# Designing a minibinder against a gp53-like domain-containing protein

The target was a gp53-like domain-containing protein from Pectobacterium cacticida.

Target sequence: MAKQRCSITTVNVGFGKVRLQENGYQKLPSGLVIQWGIVENVSFSNRQQNITFPISFPTAVVFVRPTILGNIDLVDDTASIECYSMTTSGFVAYNIGDRNPASYMWMAMGY

Starting binder: VEVSERDARELREASEDLFEAALRLSLSSGSGGDYEFDRAFQRWRDIILRLLRDARRRERRERRRRQ

In silico complex, binder last:
């Protein structure tokens, strides 16, 4: 459960607060927050992932955008991830594609 | 693992560019096919993935030194 020895250290000196981890965030000076995460081992038997943001957005999530990591260089990607049920604390991701991606990344922006 | 000042600036600039592209997309109503947003998102994503990969390599080297 805790993988602190293998985790990327958070750095927040001089440029706003940044947590550079597989599930991390960046607070911009303007008050905007960008968060991201990587989901691995996606399968047809578990198409739905309930994602919790590394931190809660103070006010609102504006959008969430997924991107497939395993097929990033291919023009036609038959694996698709839809994101819905967004709150300030998280969202639901659902794999609607024909293939299980090896992994995908999600990005969320808000304030 | 520390992020260099250059990398931190690059990430911040990419994040600000992405936010501006997203804002323009939302203000244009209907917002289909926004090429600028897609390019900004891809740039931001590539920076994050590169920094994570570099940090993992650094962490692996540190772990080997301990063993």
């Amino acid at each position: 459960m805790a993988k602190q020895r293998c985790s990327i250290t958070t750095v927040n000196v001089g440029f706003g607060k940044v947590r550079l981890q597989e599930n991390g965030y960046q607070k911009l000076p303007s008050g905007l927050v960008i968060q991201w995460g990587i989901v691995e081992n996606v399968s047809f038997s578990n198409r739905q992932q309930n994602i919790t943001f590394p931190i809660s957005f103070p006010t609102a999530v504006v959008f969430v955008r997924p991107t497939i990591l395993g097929n990033i260089d291919l023009v036609d990607d038959t694996a698709s991830i839809e994101c819905y049920s967004m709150t300030t604390s998280g969202f639901v991701a659902y794999n609607i594609g024909d293939r299980n991606p090896a992994s995908y990344m999600w990005m969320a922006m808000g304030y | 693992v520390e992020v260099s000042e250059r990398d931190a600036r690059e990430l911040r600039e990419a994040s600000e560019d992405l936010f501006e592209a997203a804002l323009r997309l939302s203000l244009s109503s209907g917002s289909g096919g926004d090429y600028e947003f897609d390019r900004a998102f891809q740039r931001w994503r590539d920076i994050i993935l590169r920094l994570l990969r570099d940090a993992r390599r650094r962490e692996r080297r540190e772990r080997r030194r301990r063993q």

Nothing was tested at the bench: all structures and effects on binding are model predictions.

## The N-terminal loop and the helix faces

Step 1 combined V3M and L51Q. Binder Val3, in the N-terminal loop, rested against target Val11, and Leu51 in helix 2 against target Leu20. The pair yielded a binder predicted to grip more firmly than the starting design, and it became the template, the best design so far. Met3 now reached target Val18 and Gln51 stayed against Leu20, although binder Val1 lost its backbone hydrogen bond to target Thr9. Methionine's longer, flexible side chain may suit this hydrophobic patch, but neither substitution was tested alone.

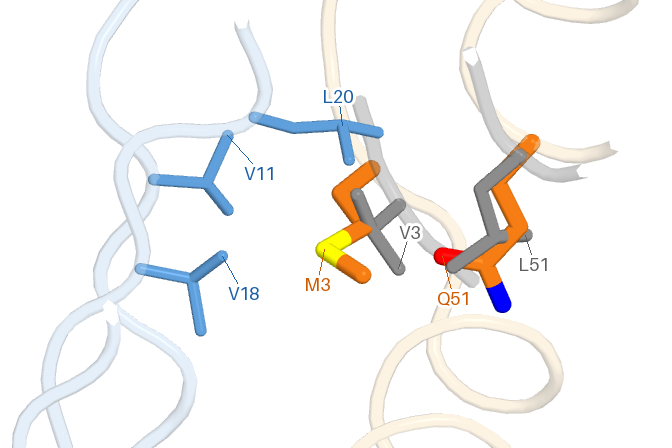
V3M and L51Q near target Val11, Val18 and Leu20, with old side chains gray, new ones orange and target residues blue. Here and below, any dashes link polar atoms that lie close in one sampled model; the description keeps to bonds found in a majority of the models.

Step 2 tried E16D, L49Y and R56L. Binder Glu16 in helix 1 grazed target Leu28; in helix 2, Leu49 grazed target Ile38 and Leu69, and Arg56 had no stable partner. With these in place, predicted binding fell sharply, and they were dropped. The binder could no longer be placed reliably. Tyrosine may be too bulky at 49, or aspartate may have weakened helix 1.

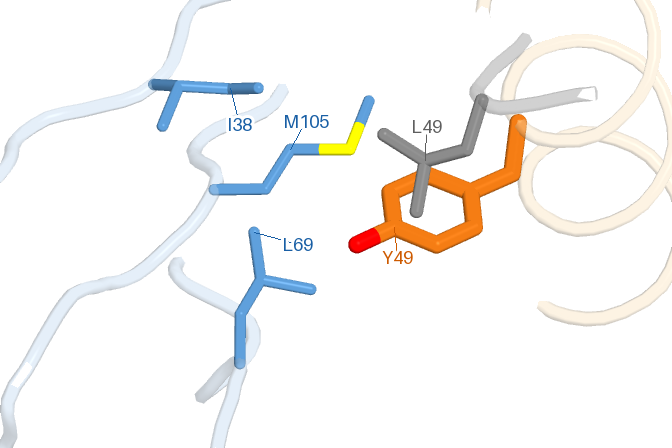
L49Y beside target Ile38, Leu69 and Met105.

Step 3 made R12T, F19A and L23F in helix 1. Binder Arg12 lay against target Phe15, Phe19 covered target Leu28, Leu32, Ile34 and Met109, and Leu23 had no lasting contact. The mutant's predicted binding was enhanced, and all three were kept. Thr12 stayed on Phe15 and added a hydrogen bond to target Gln26, Ala19 retained only Met109, and Phe23 found no partner. Elsewhere, binder Met3 gained target Leu20 and Leu49 gained target Met105. The hydrogen bond may have helped, and smaller side chains may have let the helix settle better.

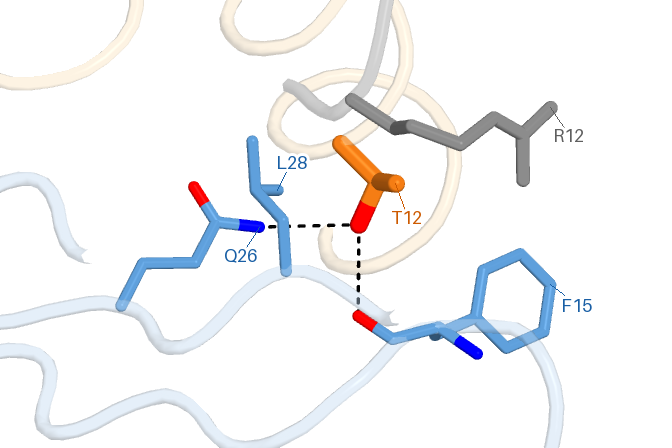
R12T with target Phe15, Gln26 and Leu28.

## Around the aromatic residues of helix 2

Step 4 tested M3Q, L18F and F41M. Binder Met3 touched target Val18 and Leu20, Leu18 in helix 1 touched target Met109, and Phe41 spanned target Arg65, Thr67 and Met107. In terms of binding, the set presumably made the binder inferior to the template, and it was discarded. Gln3 lost its hold, Phe18 met target Met107 instead of Met109, and Met41 only skimmed the site. A polar amide is a poor match for a nonpolar patch, and methionine lacks a ring's broad face, so either could explain the loss.

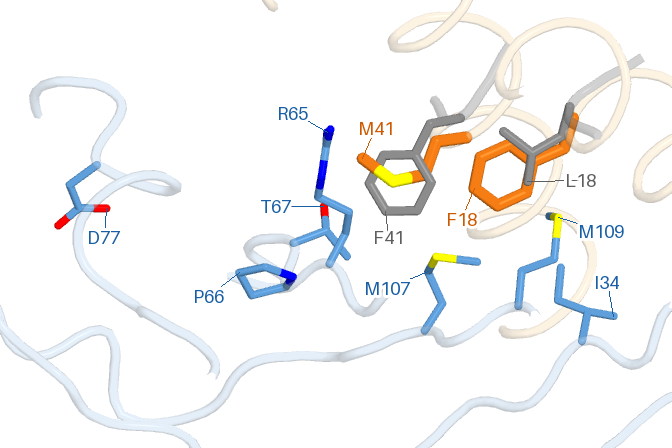
F41M and L18F among target Ile34, Arg65, Thr67, Met107 and Met109.

Step 5 introduced L11A, F41R and R56Q. Binder Leu11 in helix 1 leaned on target Gln26, Phe41 sat as before, and Arg56 was still unpaired. These yielded a binder modelled to grip far less firmly, so the template stood. Ala11 and Arg41 made only glancing contact. Gln56 hydrogen-bonded to target Glu22, but binder Asp38 lost its salt bridge to target Arg65, and Ile48 lost target Met105. Reduced packing and a positive charge beside Arg65 are plausible causes.

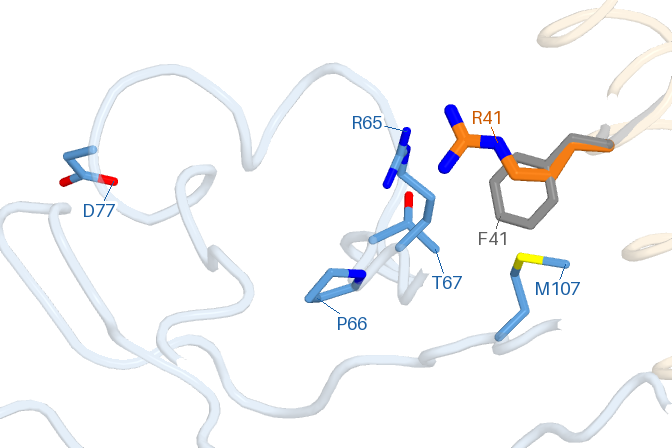
F41R near target Arg65, Pro66, Thr67, Asp77 and Met107.

Step 6 brought E5R, F37Y and W44G. Binder Glu5 in helix 1 had no steady partner, Phe37 lay on target Phe63 and Arg65, and Trp44 covered target Ile34, Trp36, Met105 and Met107. With these in place, computed binding fell steeply, and none was kept. No trustworthy complex emerged. W44G is the likeliest cause, though not isolated, since glycine both removes a large hydrophobic surface and destabilizes helices.

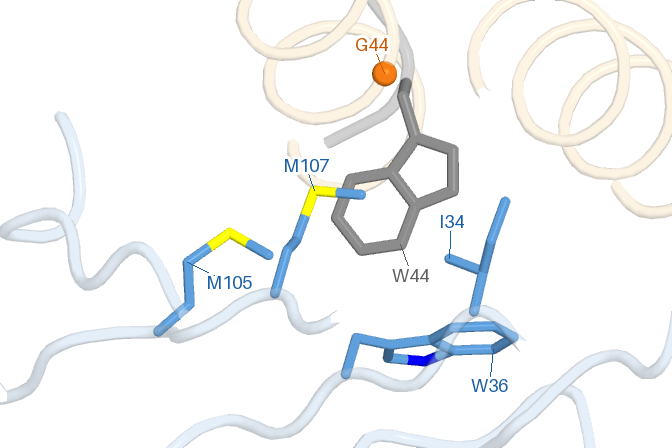
W44G over target Ile34, Trp36, Met105 and Met107.

## Toward the ends of the helices

Step 7 paired R9T with E59R. Binder Arg9 in helix 1 brushed target Phe15, and Glu59, late in helix 2, touched target Cys6. The mutant's predicted binding was roughly preserved, and the template stayed. Neither new side chain held a contact, suggesting that the old contacts mattered little.

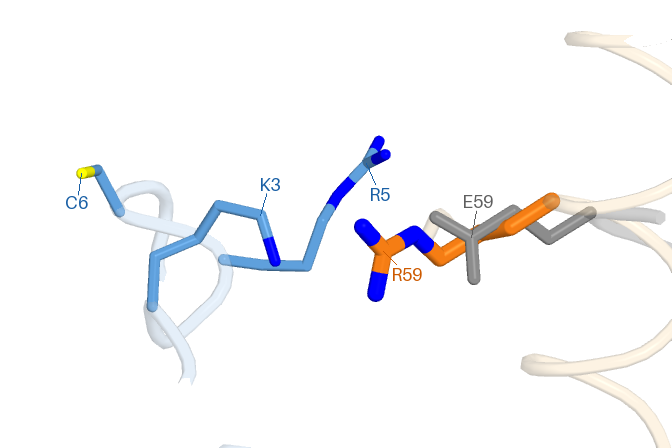
E59R near target Lys3, Arg5 and Cys6.

Step 8 tried M3L, R9A and I48V. Binder Met3 lay on target Val18 and Leu20, Arg9 brushed target Phe15, and Ile48 in helix 2 sat on target Trp36 and Met105. For binding, these presumably left the design on par with the template, and they were not adopted. Leu3 kept only Val18, Ala9 settled against Phe15, and Val48 kept both partners. All three sites seemed to tolerate these nonpolar replacements.

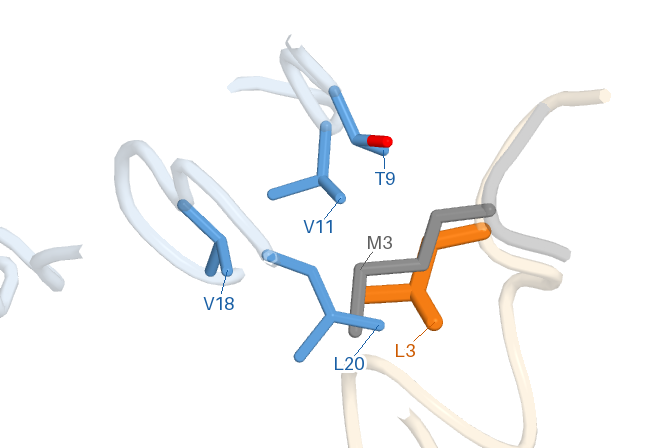
M3L with target Thr9, Val11, Val18 and Leu20.

Step 9 combined A22V, S26L and I48V. Late in helix 1, binder Ala22 touched target Phe63 and Ser26 had no regular partner, while Ile48 sat as before. The set yielded a binder expected to grip more firmly, and it became the template. Val22 added target Met109, both Leu26 and neighboring Leu25 engaged Phe63, and Val48 kept its partners. Binder Asp38 lost its salt bridge to target Arg65. Since I48V had already appeared in a neutral set, better hydrophobic cover of Phe63 is the likelier source of the gain.

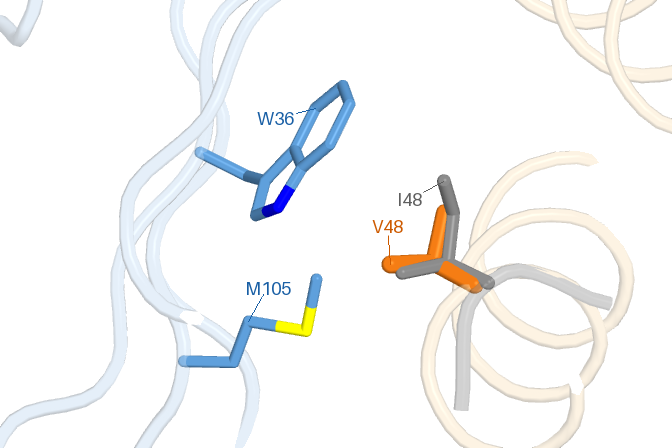
I48V against target Trp36 and Met105.

## The connecting loop and the interface rim

Step 10 made G32R and R56K. Binder Gly32, in the loop between the helices, held no target contact, while Arg56 in this template formed a salt bridge with target Glu22. With both in place, predicted binding stayed about level, and neither was kept. Arg32 found no partner and Lys56 maintained the bridge, so either positive side chain apparently served.

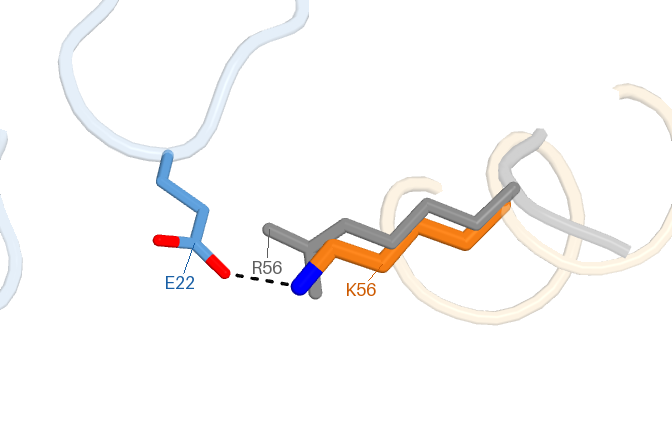
R56K beside target Glu22.

Step 11 tested R9L, G33S and A55L. Binder Arg9 now rested on target Phe15, Gly33 in the loop had no partner, and Ala55 in helix 2 grazed target Leu20. The mutant's modelled binding was essentially preserved, and the template stood. Binder Leu9 and Ala8 met target Val13, Ser33 stayed unengaged, and Leu55 still only grazed Leu20. Binder Val1 regained its hydrogen bond to target Thr9, but Leu11 lost target Val18, so the changes may have cancelled out.

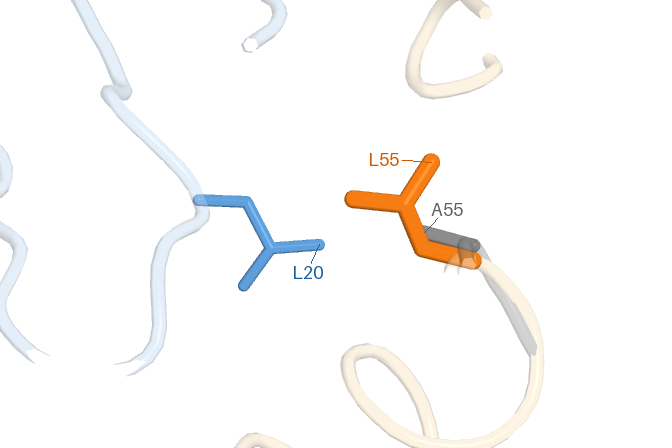
A55L next to target Leu20.

Step 12 paired R9L with R58A. Binder Arg9 lay on target Phe15, and Arg58 in helix 2 had no stable contact. In binding terms, the pair presumably matched the template, and it was set aside. Neither Leu9 nor Ala58 held on to the target, again suggesting that position 9 contributed little.

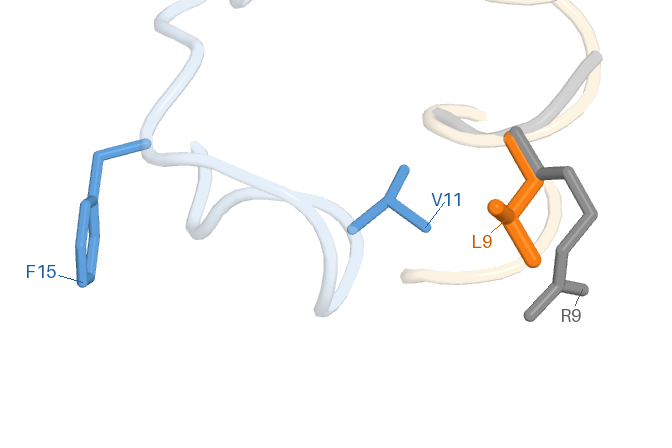
R9L near target Val11 and Phe15.

Step 13 introduced S31R in the binder's loop and D34R at the start of helix 2, where neither old residue engaged the target. This yielded a binder predicted to grip about as firmly, and the template was unchanged. Both arginines stayed clear of the target, probably too distant for their charge to matter.

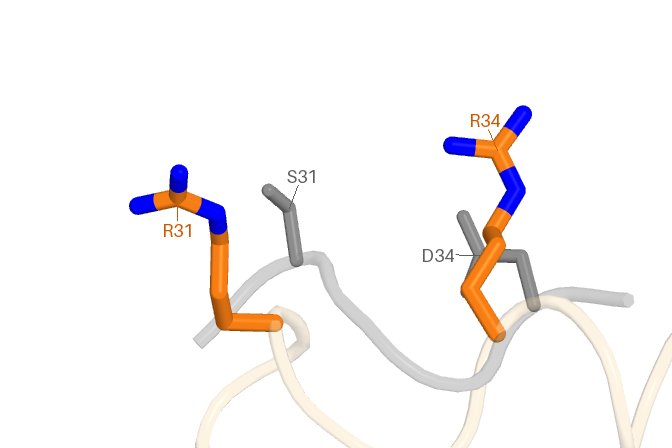
S31R and D34R, with no target residue close enough to be drawn.

Step 14 revisited R9L and A55L, replacing the binder's arginine on target Phe15 and its alanine at the edge of target Leu20. With these in place, computed binding stayed about level, and they were not kept. Leu55 sat more fully on Leu20, but Leu9 only skimmed Phe15, and binder Leu11 again lost target Val18. The added packing may have merely offset those losses.

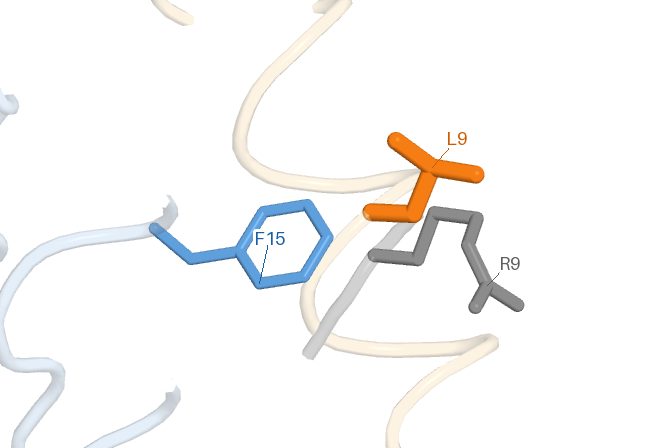
R9L beside target Phe15.

## Helix 1 and the flank of helix 2

Step 15 tried S15R, S29G and R56K. Binder Ser15 in helix 1 hydrogen-bonded to target Gln26 and touched target Leu28, Ser29 in the loop had no partner, and Arg56 paired with target Glu22. The mutant's predicted binding was greatly diminished, and it was discarded. No dependable binding arrangement was found. R56K had been tolerated earlier, so the main suspect is arginine crowding the space that fitted Ser15, though S29G cannot be excluded.

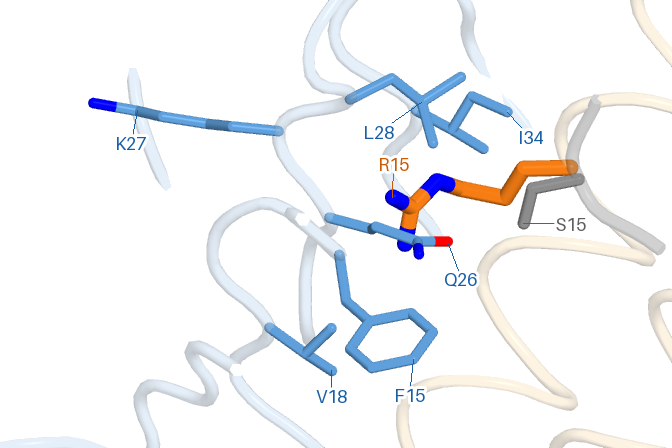
S15R laid onto the template's pose, with target Phe15, Val18, Gln26, Lys27, Leu28 and Ile34.

Step 16 combined R9L, S31R and R56K. Binder Arg9 touched target Phe15, Ser31 was unengaged, and Arg56 bridged to target Glu22. For binding, the set was presumably on par with the template, which stayed. Leu9 kept Phe15, Arg31 found no partner and Lys56 kept the bridge, so the interface probably changed little.

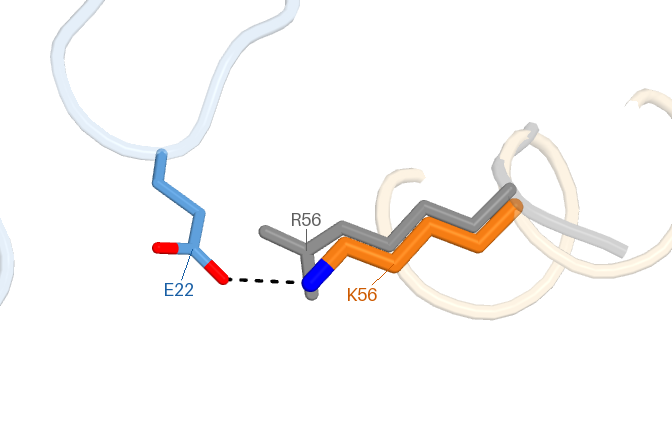
R56K with target Glu22.

Step 17 made R9L, E20A and A55L. Binder Arg9 and Ala55 sat at target Phe15 and Leu20 respectively, and Glu20 in helix 1 had no lasting contact. These yielded a binder expected to grip about as firmly, and none was adopted. Leu9 lay on Phe15, Ala20 stayed unengaged, and Leu55 brushed Leu20. Binder Leu11 lost target Val18, as in each step with A55L, for reasons the contacts do not explain.

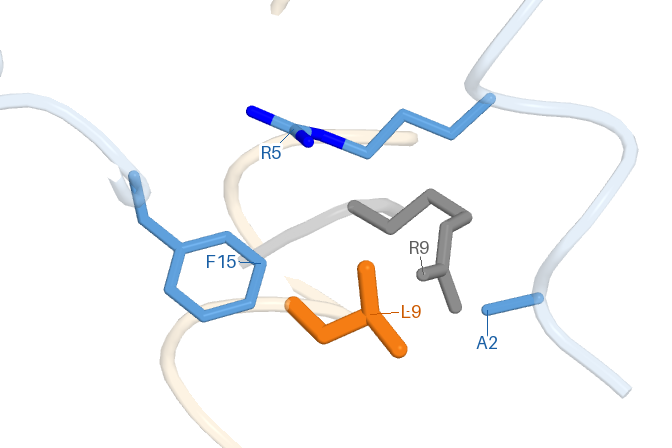
R9L near target Ala2, Arg5 and Phe15.

Step 18 paired E5D with L49I. Binder Glu5 rested on target Phe15, and Leu49 on target Met105. With both in place, predicted binding stayed about level, and the template stood. Asp5 only grazed target Val13, while Ile49 kept Met105, presumably because it matches leucine in size and hydrophobicity.

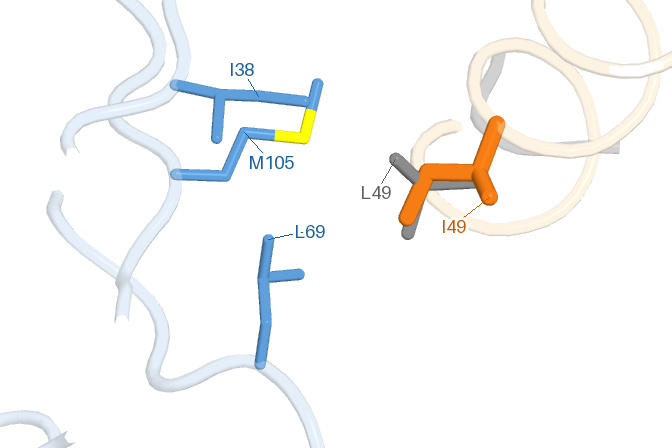
L49I beside target Ile38, Leu69 and Met105.

## The resulting interface

The best design came from step 9 and carried V3M, R12T, F19A, A22V, L23F, S26L, I48V and L51Q. It was predicted to bind far better than the starting design, with a confidently modelled interface.

Final binder: VEMSERDARELTEASEDLAEAVFRLLLSSGSGGDYEFDRAFQRWRDIVLRQLRDARRRERRERRRRQ

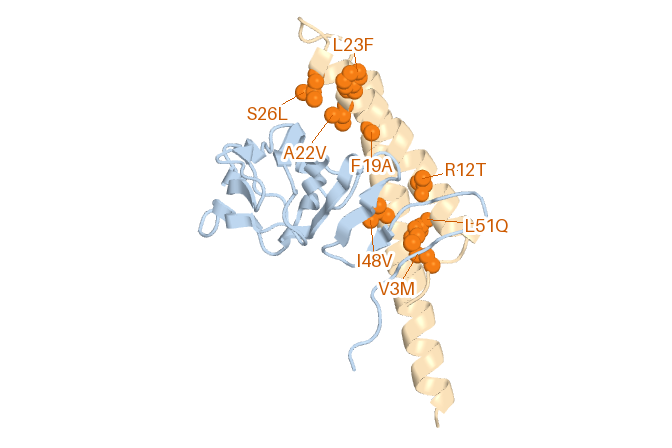
The whole final complex, with the target pale blue, the binder pale orange and side chains that differ from the start as orange spheres.

Substitutions always came in groups, so individual roles are inferred. The predictions favor hydrophobic cover of the target's strands. On binder helix 2, that means Trp44 over target Ile34, Trp36, Met105 and Met107, Phe41 over target Arg65, Thr67 and Met107, and Phe37 by target Phe63, with aliphatic residues at 48 and 49. On helix 1, they favor Leu18 and a small Ala19 against target Met109, and Val22, Leu25 and Leu26 around Phe63.

Around target Gln26, the favored binder residues are Leu11 for packing and the small hydroxyl-bearing Thr12 and Ser15 for hydrogen bonds. Methionine or leucine at binder position 3 suits target Val18, and arginine or lysine at 56 suits target Glu22. Binder positions 9, 20, 31 to 34, 55, 58 and 59 accepted changes without predicted gain.

The predictions argue most against stripping Trp44, replacing Phe41 with a flexible or charged side chain, and putting a large residue at 15. Glutamine at 3 and tyrosine at 49 are also suspect.